Editing a minibinder against a cyclophilin TM1367-like domain

The starting design is a 92-residue helical minibinder that rests its second and fourth helices against the target, a cyclophilin TM1367-like domain-containing protein. All structures and binding changes here are computed predictions, not observations.

Target: MGTLVLIFESVGEVEVELSGKNPKTVEAIIRATPFESRVNLWGDEIYFRTPVKVPQEVGEEVVELGAVAYWPPGDALCVFFGPTPVSRPGEIRPASPVNVIGRVKGDLERLRKVKQGERVRVEYRP

Starting design: GEEELEELVASLSPEERQALRKFAEYYKKQAPQIENPEAREISEEFVEELLDYLDEYDDDEELSEEEMREAQHKAKEIIFDFNDFVAELEAQ

Modelled complex:
């Protein structure tokens, strides 16, 4: 399985190790690559629009640190590198259920330098 | 515009306004960090107007988990749509 790569203006390439948890969502994201979007921040969550429109698959209300997921209400990819404004202590909680597609590889702390409104490019590398 | 934002806020449920306030307070902290000066100014003005309209409503009742969940994605969508608008202005 290849690698999804998020390319942020501020920090460069961030690799995502894809999982098999939501295979229809993963396939749809891969098929849509490459695409560009603009970063939005919500606590320790980066999210941005995609051209992908798929329903909830195996939705999760709480995710693990470093999760990368698709959020159906916004047709968005999300990267969770810590708690969101609605997280309870010790958890990371999306605004509503998300389809987890993978996990960020490596250091999450540099994601804190990603800025509201900056460009992101999403690529798939087989 | 200003009239569209006031009407939008009035149309929301108390739960949706509570969720939107939480999101807006977060966004108020992030908007100053926007690098493009025009986008930053527009975003800062938007969030101030939004909070002013939300302050007209006394929506502080505790939400159930389901109410919060249903309200939060709506609030997130509103802010998301606004940021799409800002991005389009930057591209011109």
């Amino acid at each position: 399985m290849g690698t999804l790569v998020l390319i942020f203006e501020s920090v460069g390439e961030v690799e995502v190790e894809l999982s098999g948890k939501n295979p229809k969502t993963v396939e749809a994201i891969i098929r849509a690559t490459p695409f560009e979007s603009r970063v939005n921040l919500w606590g320790d969550e980066i999210y941005f629009r995609t051209p992908v429109k798929v329903p909830q698959e195996v939705g999760e209300e709480v995710v693990e640190l470093g999760a990368v997921a698709y959020w159906p209400p916004g047709d968005a990819l999300c990267v969770f590198f810590g708690p969101t404004p609605v997280s309870r202590p010790g958890e990371i909680r999306p605004a509503s259920p998300v389809n987890v597609i993978g996990r960020v590889k490596g250091d999450l702390e540099r994601l804190r330098k990603v800025k509201q409104g900056e460009r992101v490019r999403v690529e798939y590398r087989p | 515009g200003e009239e569209e934002l006031e009407e939008l806020v009035a149309s929301l449920s108390p739960e949706e306004r509570q969720a939107l306030r939480k999101f807006a307070e977060y966004y108020k902290k992030q908007a100053p960090q926007i690098e493009n000066p025009e986008a930053r100014e527009i975003s800062e003005e938007f969030v101030e107007e939004l909070l002013d309209y939300l302050d007209e409503y006394d929506d502080d009742e505790e939400l159930s988990e389901e109410e919060m969940r249903e309200a939060q994605h709506k609030a997130k969508e509103i802010i998301f749509d606004f940021n799409d608008f800002v991005a389009e202005l930057e591209a011109q």

Binder helix 4 runs across the target's Trp42, Tyr47 and Trp71 and forms salt bridges with its Arg38, Arg49 and Arg88. Helix 2 meets the target's Trp42 and Gln116. Each round edits the parent sequence, the best design so far. Edited residues are the binder's, and the partners they touch are the target's.

1. Problem: In helix 4, Arg69 pairs with target Glu61, and Phe80 packs against Tyr47, Phe48 and Arg49. What do alanine in place of Arg69 and leucine in place of Phe80 do to binding? Solution: They weaken predicted binding. Ala69 loses the salt bridge, while Leu80 gains target Trp71 but leaves Asn40 and Ala76. Either edit could be responsible.

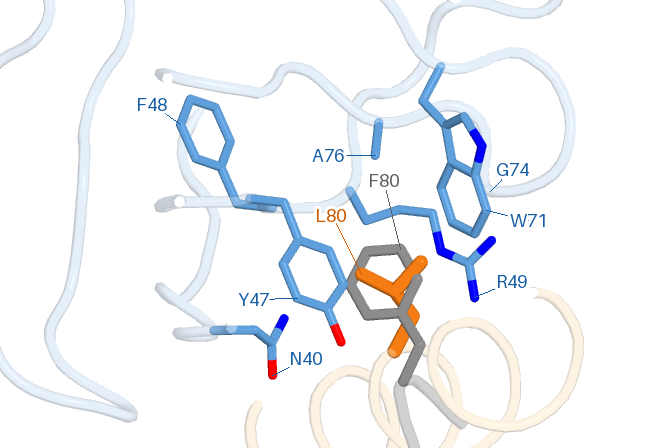
Leucine in place of Phe80 near target Tyr47, Phe48 and Arg49, with old side chains gray, new ones orange and target residues blue. Only one of the repeated predictions is pictured each time, with dashes for its possible hydrogen bonds; the text follows the consensus of the predictions, so the two can differ.

2. Problem: In helix 4, Lys76 lies against target Trp42, Tyr47 and Trp71 and pairs with Glu45; Glu77 grazes Trp71 and Pro73. Are tyrosine in place of Lys76 and alanine in place of Glu77 a help, a hindrance or neither? Solution: A predicted hindrance. Tyr76 keeps the aromatic contacts without the salt bridge, and Ala77 loses touch. The bulky ring may fit poorly, or alanine may be too short.

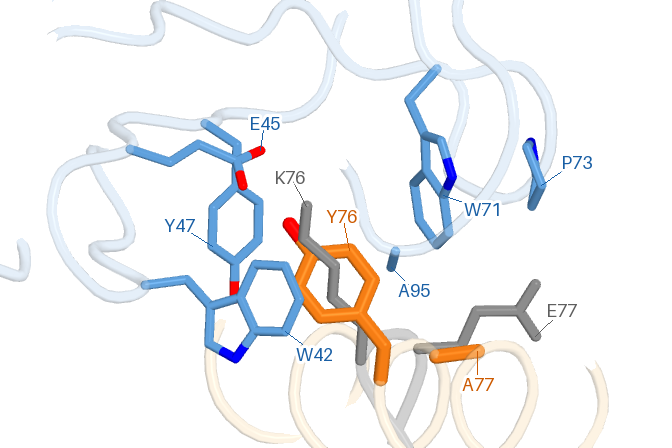
Tyrosine in place of Lys76 and alanine in place of Glu77, near target Trp42, Tyr47 and Trp71.

3. Problem: Ile79 has no steady partner, unlike its well-packed neighbor Phe80. With arginine in place of Ile79 and isoleucine in place of Phe80, is the variant predicted to bind better? Solution: No, far worse. No reliable bound arrangement emerges, so contacts cannot explain it.

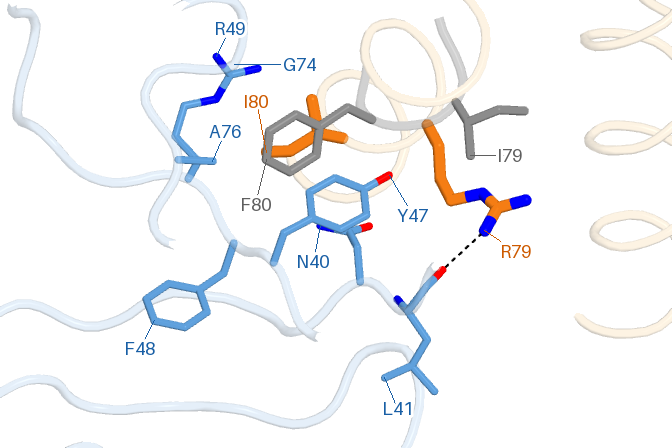
Arginine in place of Ile79 and isoleucine in place of Phe80, near target Asn40, Tyr47 and Phe48.

4. Problem: Glu77 skims target Trp71 and Pro73, and Phe80 sits against Tyr47 and Phe48. Do isoleucine in place of Glu77 and leucine in place of Phe80 help or hurt? Solution: They are predicted to help, and both carry forward. Ile77 packs against those two rings, which plausibly prefer a nonpolar neighbor. Leu80 retains Tyr47 and Phe48, so round 1's loss may owe more to Ala69.

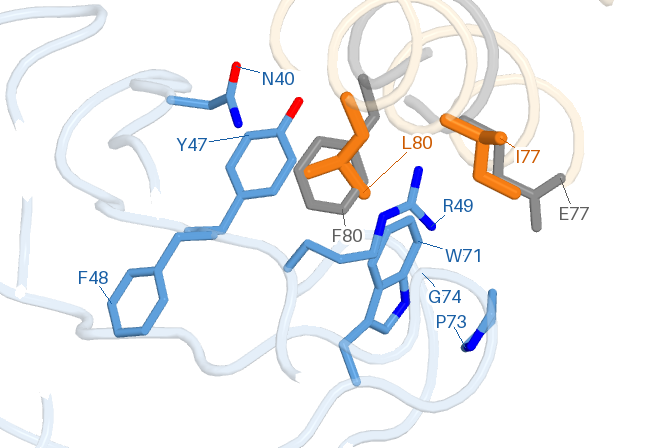
Isoleucine in place of Glu77 and leucine in place of Phe80, near target Tyr47, Trp71 and Pro73.

5. Problem: Tyr27 in helix 2 rests on target Gln116, and Glu35 in a loop brushes Lys115. Is weaker binding expected with phenylalanine in place of Tyr27 and isoleucine in place of Glu35? Solution: No, comparable binding is expected, and the parent sequence stays. Phe27 keeps the contact, suggesting the hydroxyl is dispensable. Ile35 only grazes the target.

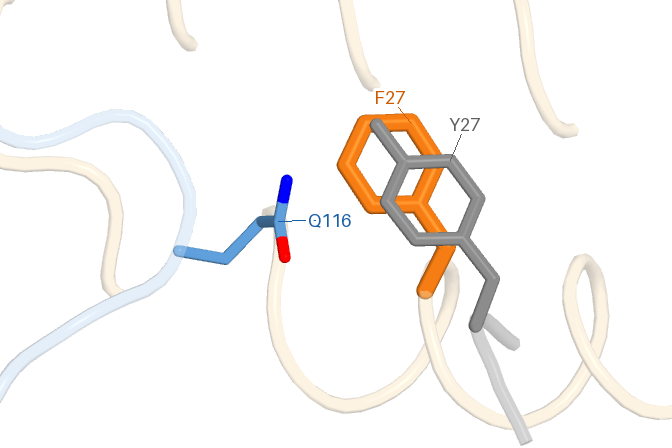
Phenylalanine in place of Tyr27, beside target Gln116.

6. Problem: In helix 4, Gln72 hydrogen-bonds to target Trp42, and Ile79 grazes Asn40 and Tyr47. What do tyrosine in place of Gln72 and arginine in place of Ile79 do? Solution: They weaken predicted binding. Tyr72 packs against Trp42, Pro85 and Val86, and Arg79 hydrogen-bonds to Gln116. These gains leave the result unexplained, though Arg79 also featured in round 3.

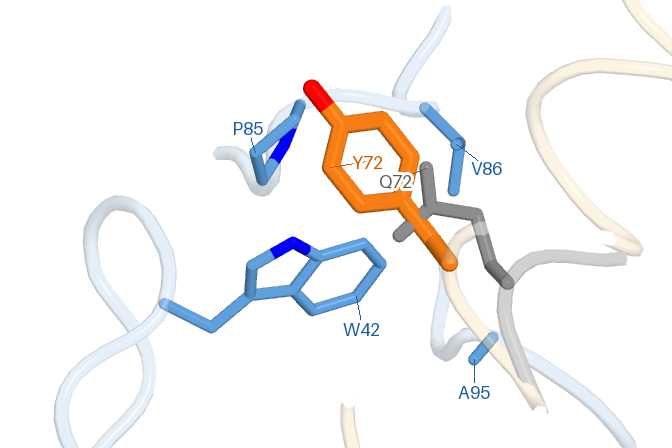
Tyrosine in place of Gln72, near target Trp42, Pro85 and Val86.

7. Problem: Gln72 bonds to target Trp42, while neighboring His73 touches Trp71, Pro73 and Ala95 and hydrogen-bonds to Ser96. What is the verdict on valine in place of Gln72 and isoleucine in place of His73? Solution: A predicted help, and both are kept. The hydrogen bonds go, but Val72 packs against Trp42, and Ile73 against Trp71, Ala95 and Ser96. Nonpolar packing may suit this patch better.

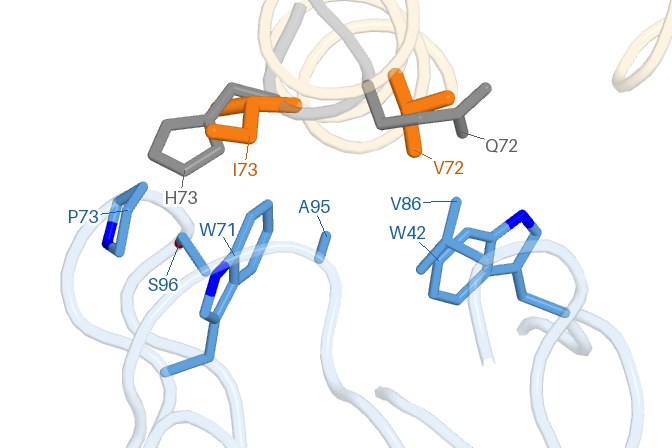
Valine in place of Gln72 and isoleucine in place of His73, near target Trp42, Trp71 and Ser96.

8. Problem: In helix 2, Gln18 has no steady partner and Tyr27 meets target Gln116; in helix 4, Asn83 hydrogen-bonds to Asn40 and the Val39 backbone. Is a variant with arginine in place of Gln18, leucine in place of Tyr27 and methionine in place of Asn83 predicted to bind better? Solution: No, far worse. Arg18 stays clear and Leu27 still reaches Gln116, but Met83 loses the hydrogen bonds, a plausible part of the cost.

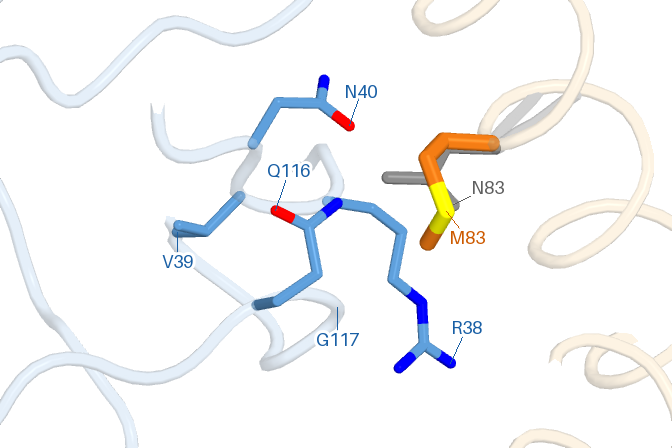
Methionine in place of Asn83, near target Arg38, Val39 and Asn40.

9. Problem: Tyr27 contacts target Gln116, and Ala87 in helix 4 grazes Arg38. Do leucine in place of Tyr27 and aspartate in place of Ala87 help or hurt? Solution: They hurt predicted binding. Asp87 forms salt bridges with Arg38 and Arg119, so suspicion falls on Leu27, which keeps its contact but lacks a ring.

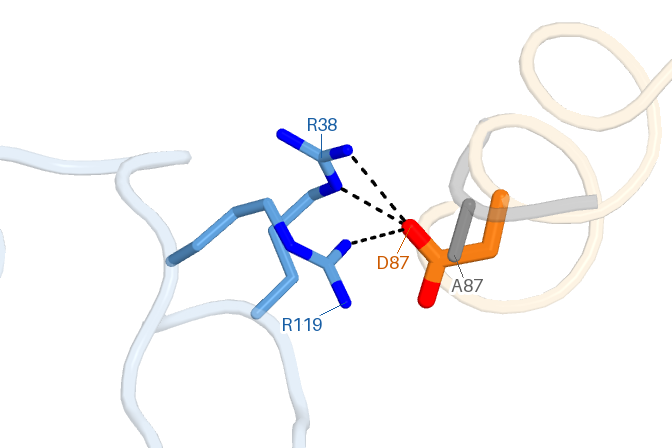
Aspartate in place of Ala87, near target Arg38 and Arg119.

10. Problem: Arg69 now touches target Ala95 and sits near the like-charged Arg88 and Arg93; Lys76 still pairs with Glu45. Is weaker binding expected with glutamate in place of Arg69 and leucine in place of Lys76? Solution: Yes, weaker binding is predicted. Glu69 finds no salt bridge, and Leu76 keeps the aromatic contacts but cannot pair with Glu45. Lost packing by binder Ile79 and Asn83 may contribute.

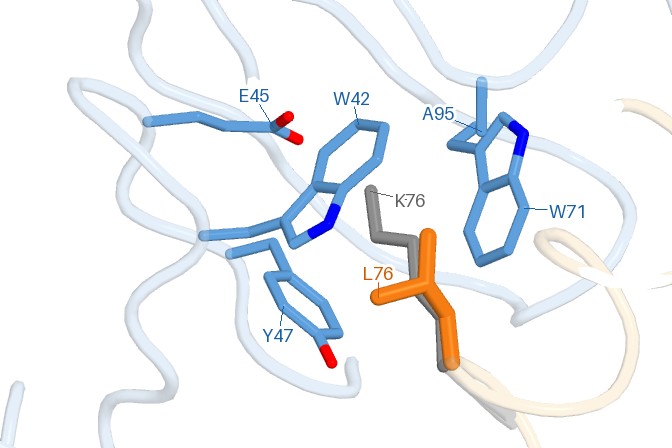
Leucine in place of Lys76, near target Trp42, Glu45 and Tyr47.

11. Problem: Tyr27 meets target Gln116, Glu56 in helix 3 has no steady partner, and Lys76 spans the aromatic patch and Glu45. What do leucine in place of Tyr27, glutamine in place of Glu56 and proline in place of Lys76 do? Solution: They greatly weaken predicted binding. Leu27 loses Gln116, Gln56 stays clear, and Pro76 holds only Tyr47 and Trp71. Leu27 is again a suspect, though not isolated.

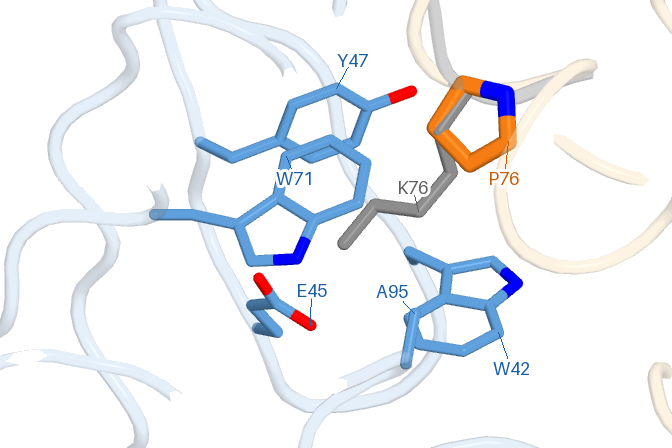
Proline in place of Lys76, near target Glu45, Tyr47 and Trp71.

12. Problem: Asn83 bonds to target Val39 and Asn40, and neighboring Asp84 pairs with Arg49. Are glutamine in place of Asn83 and threonine in place of Asp84 a help or a hindrance? Solution: Neither, by prediction, so the parent sequence stays. Gln83 keeps the Val39 backbone bond, which may suffice. Thr84 only grazes Arg49, suggesting this salt bridge is expendable.

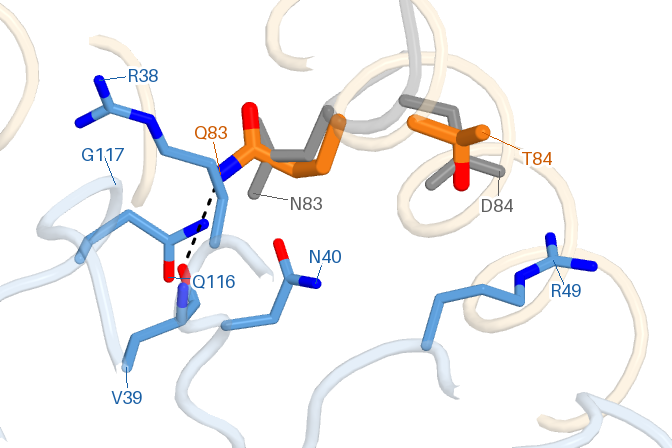
Glutamine in place of Asn83 and threonine in place of Asp84, near target Val39, Asn40 and Arg49.

13. Problem: Lys76 spans the aromatic patch and target Glu45, Ile79 touches Asn40, and Ala87 grazes Arg38. Is a variant with proline in place of Lys76, phenylalanine in place of Ile79 and aspartate in place of Ala87 predicted to bind better? Solution: Yes, and all three carry forward. Pro76 packs against Tyr47 and Trp71, Phe79 makes light contact, and Asp87 pairs with Arg38 and Arg119. Binder Tyr26 also gains Trp42 and Gly43. Credit cannot be divided, but Leu27 now looks likelier to explain rounds 9 and 11.

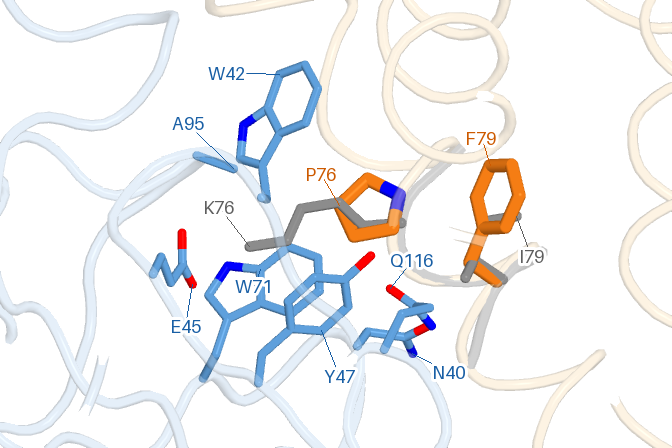
Proline in place of Lys76 and phenylalanine in place of Ile79, near target Asn40, Tyr47 and Trp71.

14. Problem: Leu63, in a loop, has no steady partner, and Val72 now touches target Ala95. Do phenylalanine in place of Leu63 and lysine in place of Val72 help or hurt? Solution: They are predicted to help, and both are kept. Phe63 stays clear and Lys72 only brushes Ala95, so their contacts explain little. It may matter that binder Arg69 no longer lies close to target Arg88 and Arg93.

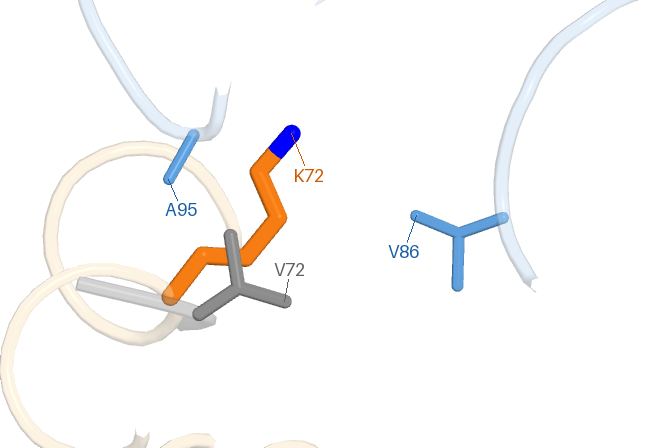
Lysine in place of Val72, near target Val86 and Ala95.

15. Problem: Tyr26 in helix 2 packs against target Leu41, Trp42, Gly43 and Pro85 and bonds to the Gly43 backbone; Phe79's backbone bonds to Asn40. Is weaker binding expected with glutamine in place of Tyr26 and isoleucine in place of Phe79? Solution: Yes, much weaker binding is predicted. Gln26 loses all steady contact, and Ile79 makes only light contact. Earlier parent sequences tolerated Ile79, so the missing tyrosine is the likelier cause.

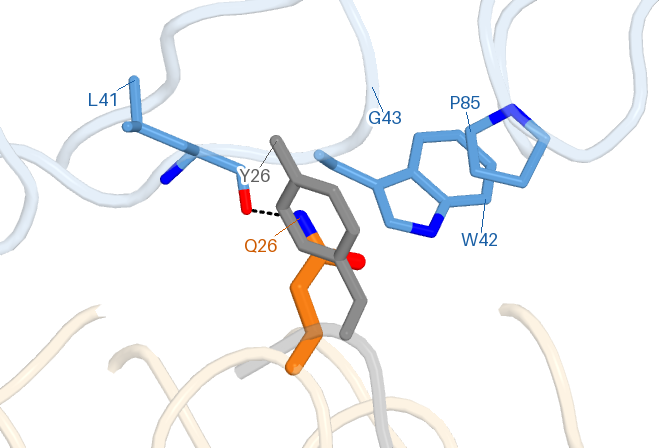
Glutamine in place of Tyr26, near target Leu41, Trp42, Gly43 and Pro85.

16. Problem: Tyr27 rests on target Gln116, and Asp81 in helix 4 pairs with Arg49. What do threonine in place of Tyr27 and valine in place of Asp81 do? Solution: They greatly weaken predicted binding. Thr27 still reaches Gln116, but Val81 cannot form the salt bridge. Losing the ring, the charge or both could be responsible.

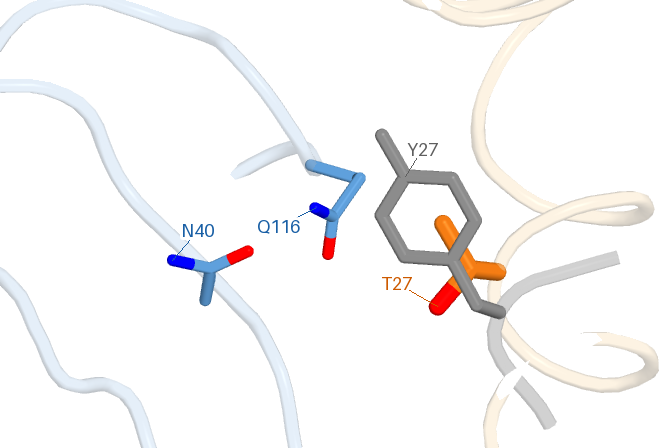
Threonine in place of Tyr27, near target Asn40 and Gln116.

17. Problem: Phe23 in helix 2 packs against target Trp42, and Ile73 against Trp71, Pro73 and Ser96. What is the verdict on glutamine in place of Phe23 and glutamate in place of Ile73? Solution: A predicted hindrance. Gln23 gains a hydrogen bond to Tyr47 and Glu73 one to Ser96, but binder Tyr26 loses Trp42 and Gly43. Polar groups may be poorly suited to these aromatic surfaces.

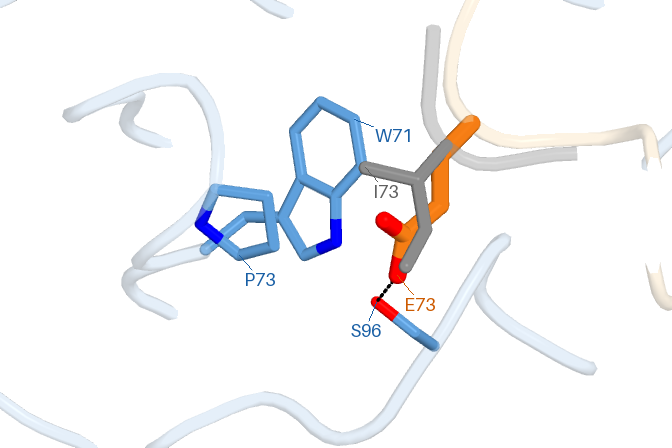
Glutamate in place of Ile73, near target Trp71, Pro73 and Ser96.

18. Problem: Pro76 sits against target Tyr47 and Trp71, and Leu80 against Tyr47, Phe48 and Arg49. Is a variant with tyrosine in place of Pro76 and arginine in place of Leu80 predicted to bind better? Solution: No, far worse, with no dependable bound structure. Crowding, or placing a positive charge beside target Arg49, may be the reason.

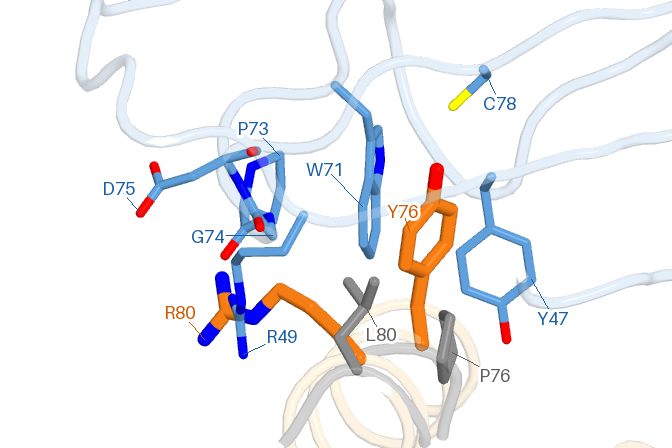
Tyrosine in place of Pro76 and arginine in place of Leu80, overlaid on the parent sequence's pose near target Tyr47, Arg49 and Trp71.

The best design comes from round 14 and is predicted to bind far better than the start, with a confidently modelled interface. It carries Phe63, Lys72, Ile73, Pro76, Ile77, Phe79, Leu80 and Asp87.

Final design: GEEELEELVASLSPEERQALRKFAEYYKKQAPQIENPEAREISEEFVEELLDYLDEYDDDEEFSEEEMREAKIKAPIIFLDFNDFVDELEAQ

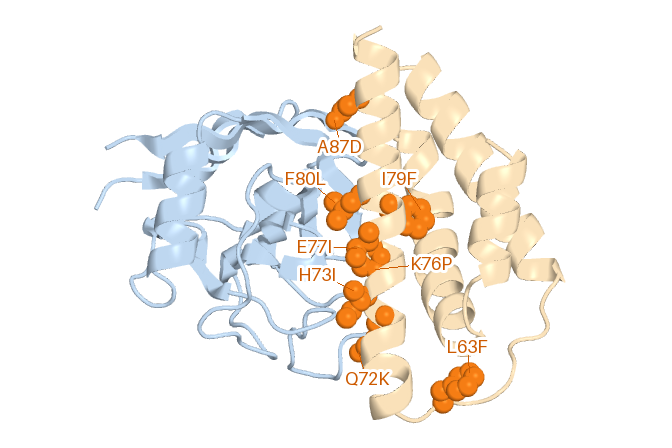
The final complex, with the target pale blue, the binder pale orange and the changed side chains as orange spheres.

The predictions favor nonpolar side chains at binder positions 73, 76, 77 and 80, covering the target's Tyr47, Phe48, Trp71 and Pro73. In helix 2 they favor Phe23 and Tyr26 against target Trp42, and an aromatic ring at 27 beside target Gln116. Binder position 83 appears to need an amide that bonds to the target's Val39 backbone, while acids at 81 and 87 complement the target's Arg49, Arg38 and Arg119.

Although the edits were never tested singly, the predictions argue against leucine or threonine at binder position 27, tyrosine at 76, arginine at 79 or 80, and polar replacements for the side chains that cover the target's aromatic surface.